# A helical minibinder against a NUDIX hydrolase

The surface this binder covers, on a NUDIX hydrolase from Chloroflexota, combines strands rich in aromatic side chains and lysines, a helix lined with glutamates, and several flanking loops. The 86-residue minibinder lays its second helix across this surface, with its first and third helices touching the edges.

Target sequence: MAKAKIPTKFQLSAGGVVFRRTDEGGVEVALIATTAPDGSRRWGLPKGLVERGEAMEAAALREIQEETGLTGRVLERIDVVEYWYRWQEAEGPVRYHKKVYFYLVEATGGDVADHDWEVETVRWFPIEEAIATATYEGEQRVLRQAAEMLSGARAGGG

Starting binder sequence: MVSEEAKEEMKKFRNYMLRPFRYLLEEGSSDDDEEFFLMQFFDEFKRLFRYFNRKAESEEEKEEYRKYFKEEFEKLLEEMEKLLNQ

Structure prediction before any mutation:
Amino acid sequence: MAKAKIPTKFQLSAGGVVFRRTDEGGVEVALIATTAPDGSRRWGLPKGLVERGEAMEAAALREIQEETGLTGRVLERIDVVEYWYRWQEAEGPVRYHKKVYFYLVEATGGDVADHDWEVETVRWFPIEEAIATATYEGEQRVLRQAAEMLSGARAGGG
Amino acid sequence: MVSEEAKEEMKKFRNYMLRPFRYLLEEGSSDDDEEFFLMQFFDEFKRLFRYFNRKAESEEEKEEYRKYFKEEFEKLLEEMEKLLNQ
């Protein structure tokens, strides 16, 4: 083959910063832990692939429920994180363009103890601690934006 | 007792992920490469597992699929860890 074009595959994922307010008035968010092939623990936001015909907000709530055991109400979109990566398939390289839509979600029920085995641990963190704990820069940015949205932007939220 | 379809699809998944994993080992990897690999790894595994879990007709069958896929996923993680350490 004298010249070959690298095909582009597109992926959409959705997830969120699911939060609760404590009796003391603070904000906590749920993070999930998974184990990487190197044995290290990685902390991140619940998220996953959007299914065919599924609305983005519905996908976010579904992935949150499936990965954390929590139910919630979407308040607004926080941000979209984009990825461009090369992937080696049997027939050659493929370029992926992936978008992850992150929503601000108020927890309305459920129990993190009921998370699926796919996720090793689900824990509530004070939001400032969650920012420091999250493994990946894009998700740290999403958490900082969520903190900003929750810090007083809710004036008149009733 | 999971179906032969589940065993075949798990084998395909394993091969699908090991190829790019070995490539990353040969080329070296950045934190961004590892992040993307992990997203693909878990996204594809969840798709596979959930397909069979949704097909299951009883809670007993769901539990058999959970045990099978959990064991196979853990074996694959161990294999990948060994490759990283050679």
């Amino acid at each position: 083959m004298a010249k070959a074009k690298i095909p582009t595959k597109f992926q959409l994922s959705a997830g969120g910063v699911v939060f609760r307010r404590t009796d003391e008035g603070g904000v906590e968010v749920a993070l999930i832990a998974t184990t990487a092939p190197d044995g290290s623990r990685r902390w991140g936001l619940p998220k996953g692939l959007v299914e065919r015909g599924e609305a983005m907000e519905a996908a976010a709530l579904r992935e949150i429920q499936e990965e954390t055991g929590l139910t919630g109400r979407v308040l607004e979109r926080i941000d979209v994180v984009e990825y461009w990566y090369r992937w080696q398939e049997a027939e050659g390289p493929v370029r992926y363009h992936k978008k992850v839509y992150f929503y601000l979600v108020e927890a309305t029920g459920g129990d993190v103890a009921d998370h699926d085995w796919e996720v090793e641990t689900v824990r509530w963190f004070p939001i400032e601690e969650a920012i420091a704990t999250a493994t990946y820069e894009g998700e740290q940015r999403v958490l900082r934006q969520a903190a900003e949205m929750l810090s007083g932007a809710r004036a008149g939220g009733g | 007792m999971v179906s032969e379809e589940a065993k075949e699809e798990m084998k395909k998944f394993r091969n699908y992920m090991l190829r790019p994993f070995r490539y990353l080992l040969e080329e070296g990897s950045s934190d961004d490469d590892e992040e993307f690999f992990l997203m693909q790894f878990f996204d594809e595994f969840k798709r596979l597992f959930r397909y069979f879990n949704r097909k299951a007709e009883s809670e007993e069958e769901k539990e058999e699929y959970r045990k099978y896929f959990k064991e196979e996923f853990e074996k694959l993680l161990e294999e990948m860890e060994k490759l990283l350490n050679q």

All structures and binding outcomes here are computed predictions, not measurements. Each variant is made from the current lead, the best design so far, and compared with it. Target residues are always labelled as such, and all others belong to the binder.

## Helix 1 and the strand edge

Carrying P20->N and K70->Q, the binder is predicted to form a stronger interaction than the starting design does. P20 in helix 1 rests against target W87. N20 keeps that contact and adds packing and a hydrogen bond to the backbone of target Q88. In helix 3, Q70 touches target W117 much as K70 does. The new bond, or the removal of a helix-straining proline, may help, but neither swap is tested alone. This variant becomes the current lead.

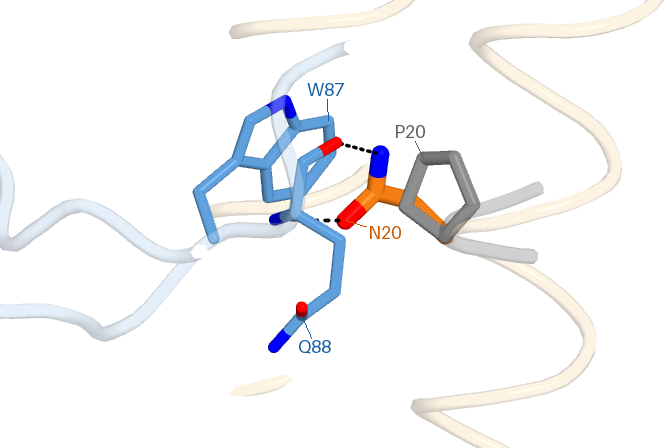
P20->N beside target W87 and Q88, with the old side chain gray, the new one orange and target residues blue. Each close-up shows one of several predicted models, with close polar atoms joined by dashes; a bond that most other predictions lack is treated as absent in the text.

## Helix 2 and the aromatic patch

With F36->L and R50->I, both in helix 2, the modelled interaction is undermined. F36 lies against target Y85, W87, Y96 and K98, whereas the smaller leucine reaches only target Y83 and Y85. I50 touches target E66 but cannot make arginine's salt bridges to target E63 and E66. Either loss could matter, and neither swap is kept.

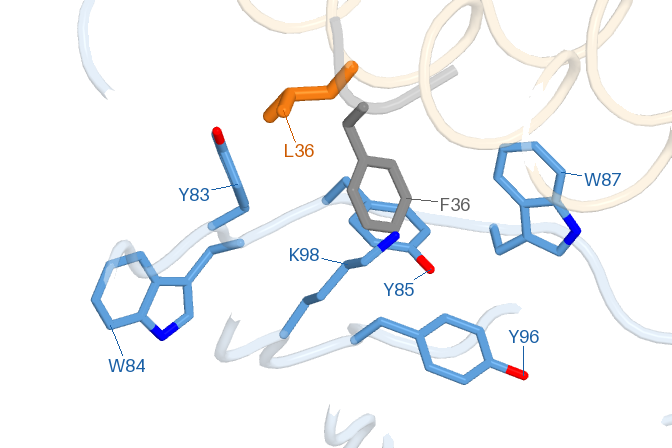
F36->L among target Y83, Y85, W87, Y96 and K98.

The effect of F36->H, F42->Y, F45->L and L84->V on predicted binding is strongly detrimental. Like leucine, H36 gives up target W87, Y96 and K98, suggesting that a small polar ring cannot replace phenylalanine. V84 in helix 3 loses hold of target P37 and D38. Although L45 still meets target W117 and Y42 gains a hydrogen bond to the backbone of target T35, the set is discarded.

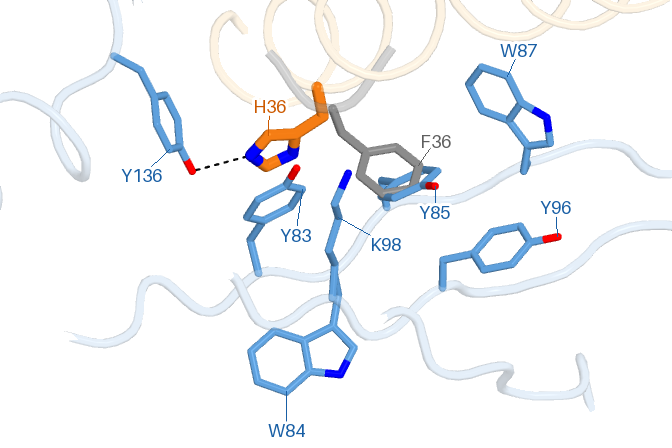
F36->H with target Y83, Y85, W87, Y96 and K98.

Once M17->F, F36->E, R50->N and L77->M are introduced, the computed interaction weakens greatly. F17 and M77 keep their respective partners, target W87 and P37. E36 forms a salt bridge with target K98 but leaves target W87 and Y96, while N50 only grazes target E66. The new charge pair probably cannot repay the lost aromatic packing and arginine salt bridges. The current lead stands.

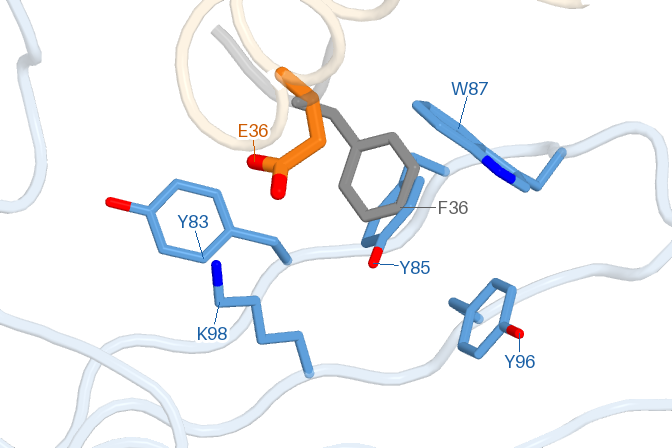
F36->E near target Y83, Y85, W87, Y96 and K98.

Binding is evaluated for Q40->Y and L84->K, which together are predicted to hurt it severely. Y40 still touches target W87 but lacks glutamine's hydrogen bond to target Q11, and K84 lets go of target P37 and D38. The binder also shifts on the target, perhaps because the bulky ring fits poorly where glutamine sits. Both swaps are dropped.

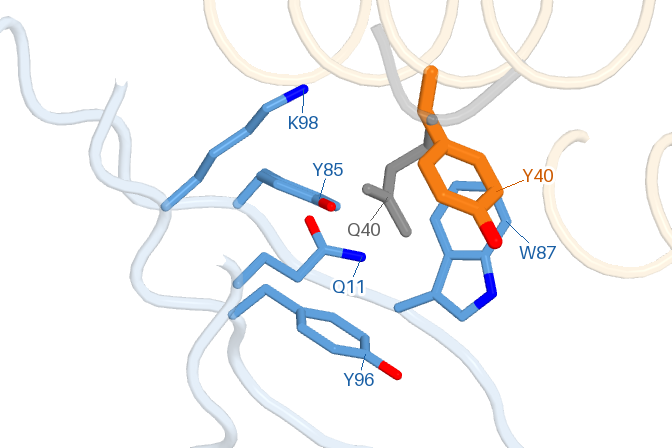
Q40->Y with target Q11, Y85, W87, Y96 and K98.

Carrying Y16->E, M17->Y, E35->Q and E81->S, the binder forms a predicted interaction that roughly matches that of the current lead. E16 and Y17 both stay on target W87, though E16 now faces the like charge of target E89. Q35 loses a hydrogen bond to target Y83 but removes a negative charge near target E139, and position 81 remains peripheral. Gains and losses may cancel, and the swaps are not adopted.

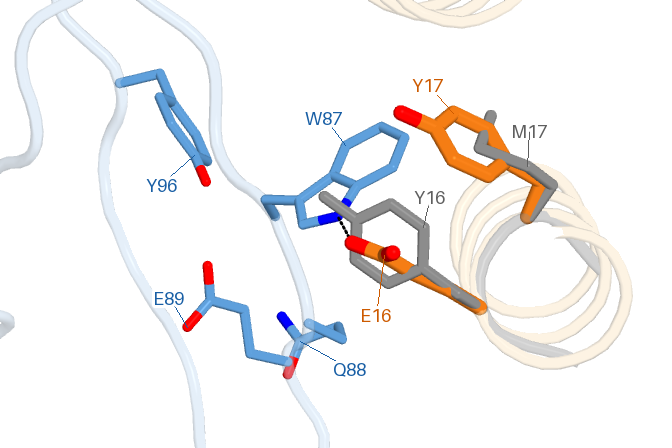
Y16->E and M17->Y beside target W87, Q88, E89 and Y96.

## The centre of helix 2

Due to D33->S, M39->L, F42->Y and D43->E, the modelled interaction is reinforced. E43 keeps aspartate's salt bridge to target K98 and its contact with target L49, and the longer side chain also reaches target G48 and hydrogen-bonds to target S13. Y42 again bonds to the backbone of target T35. L39 retains methionine's partners, target K47, Y83 and K98, while position 33 only brushes target Y85. The added polar contacts are a plausible cause, though no swap is isolated. All four pass into the current lead.

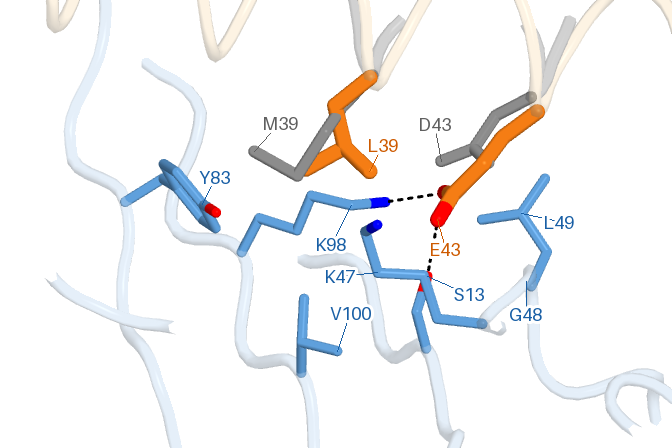
D43->E and M39->L among target S13, K47, G48, L49, Y83 and K98.

The effect of N20->S, S33->P, E43->Y and K46->E is predicted to be highly detrimental. No reliable placement of the binder emerges, so new contacts cannot explain the result. Chemistry suggests that Y43 forfeits the salt bridge to target K98, and that E46 turns attraction to target E67 into repulsion. The current lead is retained.

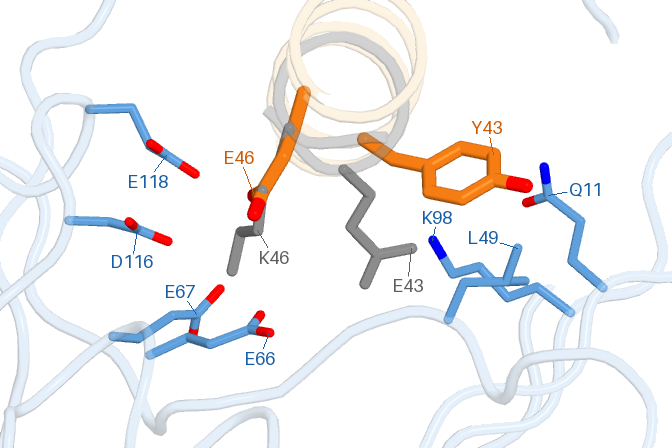
K46->E and E43->Y with target L49, E66, E67, K98 and E118.

Once L38->A and L39->W are introduced, the predicted interaction weakens sharply. L38 sits against target A36 and R42, whereas alanine leaves both and merely skims target Y136. W39 keeps target K47 and K98 but loses target Y83, and the hydrogen bond from Q40 to target K98 disappears. One side chain may be too small and its neighbour too large. Neither is kept.

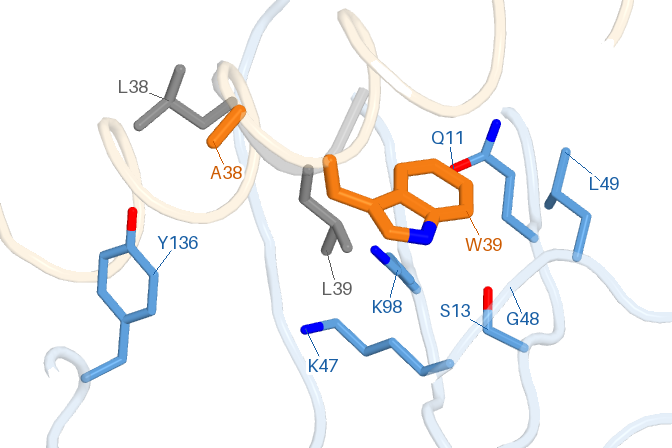
L39->W and L38->A near target K47, L49, K98 and Y136.

## The rim and the acidic patch

Binding is evaluated for R47->H and R66->V, which in the prediction neither help nor hurt appreciably. H47 lies on target L49 just as arginine does. In helix 3, V66 settles against target W117, which R66 hardly reaches, but the closer contact brings no clear net benefit. The current lead is unchanged.

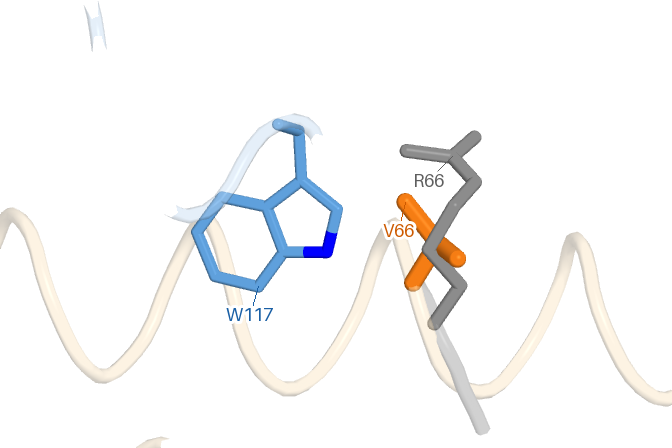
R66->V beside target W117.

Carrying Y16->D, N20->I, E44->N and E81->L, the binder is expected to bind about as well as the current lead. D16 abandons hydrogen bonds to target W87, E89 and Y96, I20 loses the bond to target Q88, and N44 loses the one to target Q11. New packing, of L81 on target D38 and L24 on target W87, may compensate, but the contacts do not fully explain this tolerance. The swaps are not carried forward.

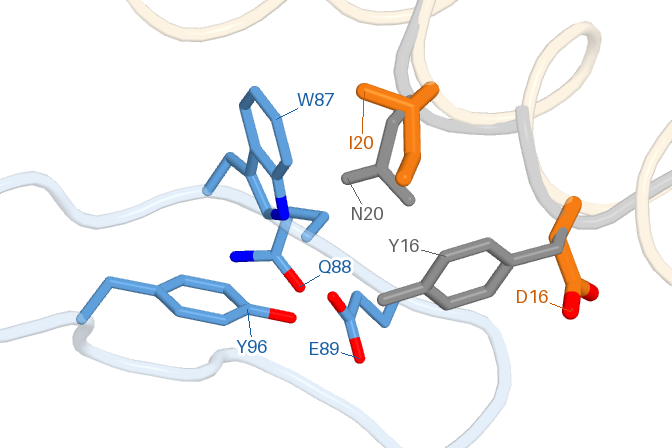
Y16->D and N20->I with target W87, Q88, E89 and Y96.

With N20->L, E35->M, K46->M and F73->Y, the computed interaction is badly undermined. M46 trades lysine's salt bridge with target E67 for contact with target W117. L20 and M35 lose hydrogen bonds to target Q88 and Y83 respectively, while Y73 newly touches target V119. Since earlier variants shed those same hydrogen bonds at no clear net cost, the missing charge at position 46 is the likelier cause. The current lead stays.

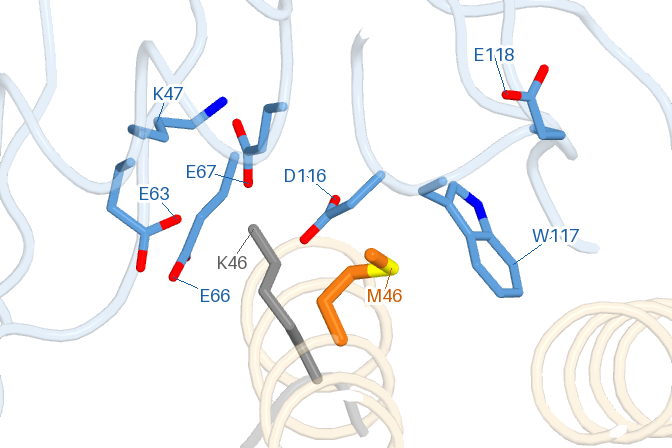
K46->M among target E63, E66, E67, W117 and E118.

## The strands and loop along helix 2

The effect of E35->D, E43->D, F45->L and E81->K on modelled binding is detrimental. D43 keeps the salt bridge to target K98 but no longer reaches target S13 or G48, and D35 loses the hydrogen bond to target Y83. L45 stays on target W117 and K81 remains marginal. The result fits a need for glutamate's length at position 43, though the other swaps may contribute. None is retained.

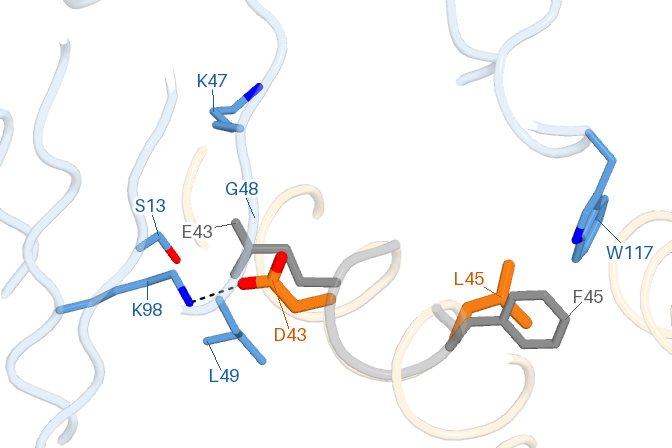
E43->D and F45->L with target S13, G48, L49, K98 and W117.

Once L39->F and L77->I are introduced, the predicted interaction weakens. F39 adds target S13 and V100 to leucine's partners, and position 77 moves from target P37 to target T35. Meanwhile E44 loses its hydrogen bond to target Q11 and R47 leaves target L49. The larger ring may gain its contacts by displacing its neighbours. The current lead holds.

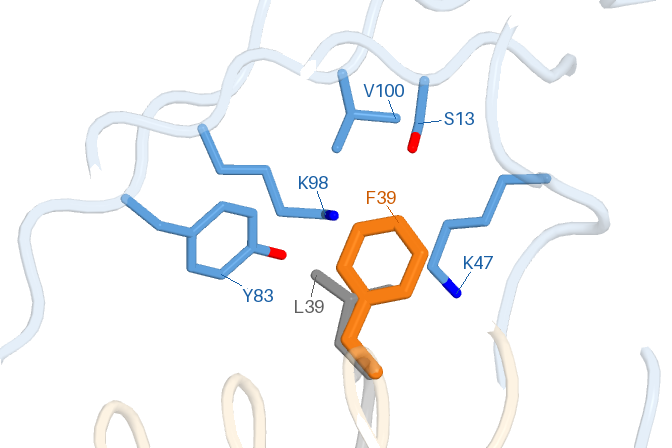
L39->F among target S13, K47, Y83, K98 and V100.

Binding is evaluated for R19->Y, F21->N, Q40->L and R50->N, which are predicted to hurt it greatly. The binder adopts a different placement, with L40 against target F10, K99 and Y101, whereas Q40 hydrogen-bonds to target Q11 and K98. N21 leaves target P37, and Y19 and N50 have no stable partners. Losing polar anchors at positions 40 and 50 may let the binder stray. The variant is set aside.

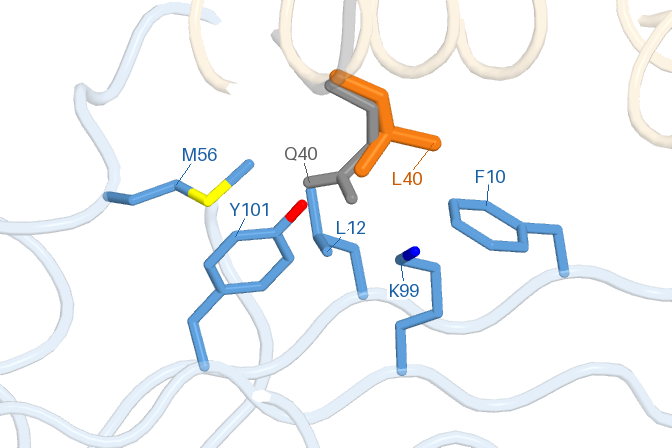
Q40->L near target F10, K99 and Y101, with the old binder laid onto the new placement.

Carrying E35->V, L38->T, E43->N and L77->F, the binder forms a far weaker predicted interaction than the current lead. V35 cannot hydrogen-bond to target Y83, and T38 makes only glancing contacts in place of leucine's packing on target A36 and R42. Uncharged N43 loses both the salt bridge to target K98 and the bond to target S13. F77 spreads over target T35, A36 and P37, apparently without making up the difference, and the swaps are dropped.

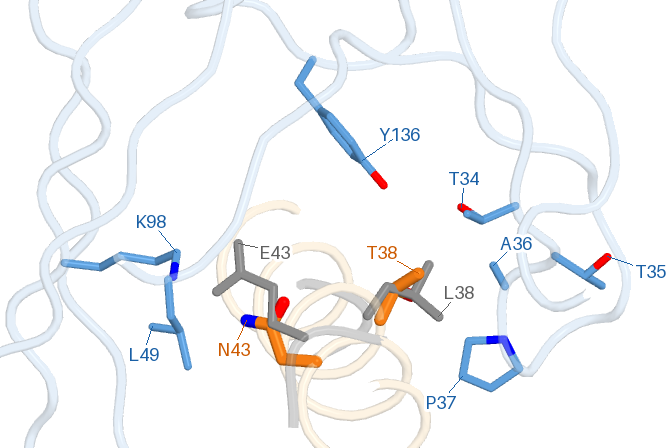
L38->T and E43->N with target T34, A36, P37, L49 and K98.

## The whole interface

The best design overall carries P20->N, D33->S, M39->L, F42->Y, D43->E and K70->Q. Its interface is modelled with confidence, and it is predicted to bind better than the starting design.

Final binder sequence: MVSEEAKEEMKKFRNYMLRNFRYLLEEGSSDDSEEFFLLQFYEEFKRLFRYFNRKAESEEEKEEYRKYFQEEFEKLLEEMEKLLNQ

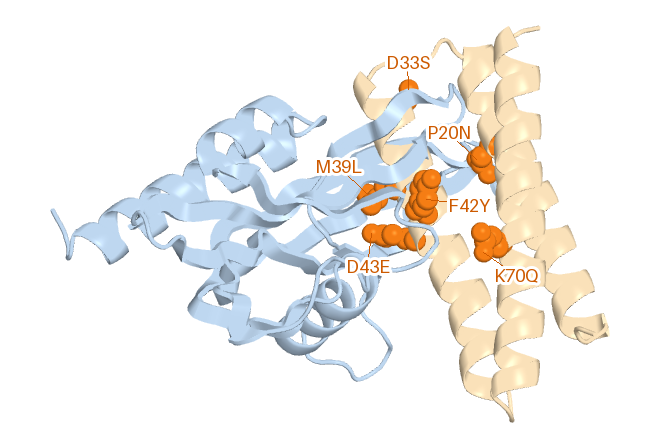
The final complex, with the target pale blue, the binder pale orange and side chains that differ from the start as orange spheres.

The predictions favor a binder whose second helix carries the interface, although grouped swaps make each position's role an inference. For packing, they favor phenylalanine at 36 on the aromatic patch, leucine at 38 against target A36 and R42, and a medium aliphatic side chain at 39. For polar contacts, they favor glutamine at 40 near target Q11, glutamate at 43 spanning target S13 and K98, and positive charges at 46 and 50 facing the acidic helix. Tyrosine at 42 offers a hydrogen bond to the target backbone, and leucines at 77 and 84 cover the loop around target P37.

Positions 16, 17, 20, 44, 47, 66 and 81 appear more forgiving, and glutamine is tolerated at 35. The changes to avoid, on these predictions, are replacing F36, shrinking L38, putting large rings at 39 or 40, making 40 nonpolar, shortening or neutralizing E43, and removing the positive charge at 46 or 50.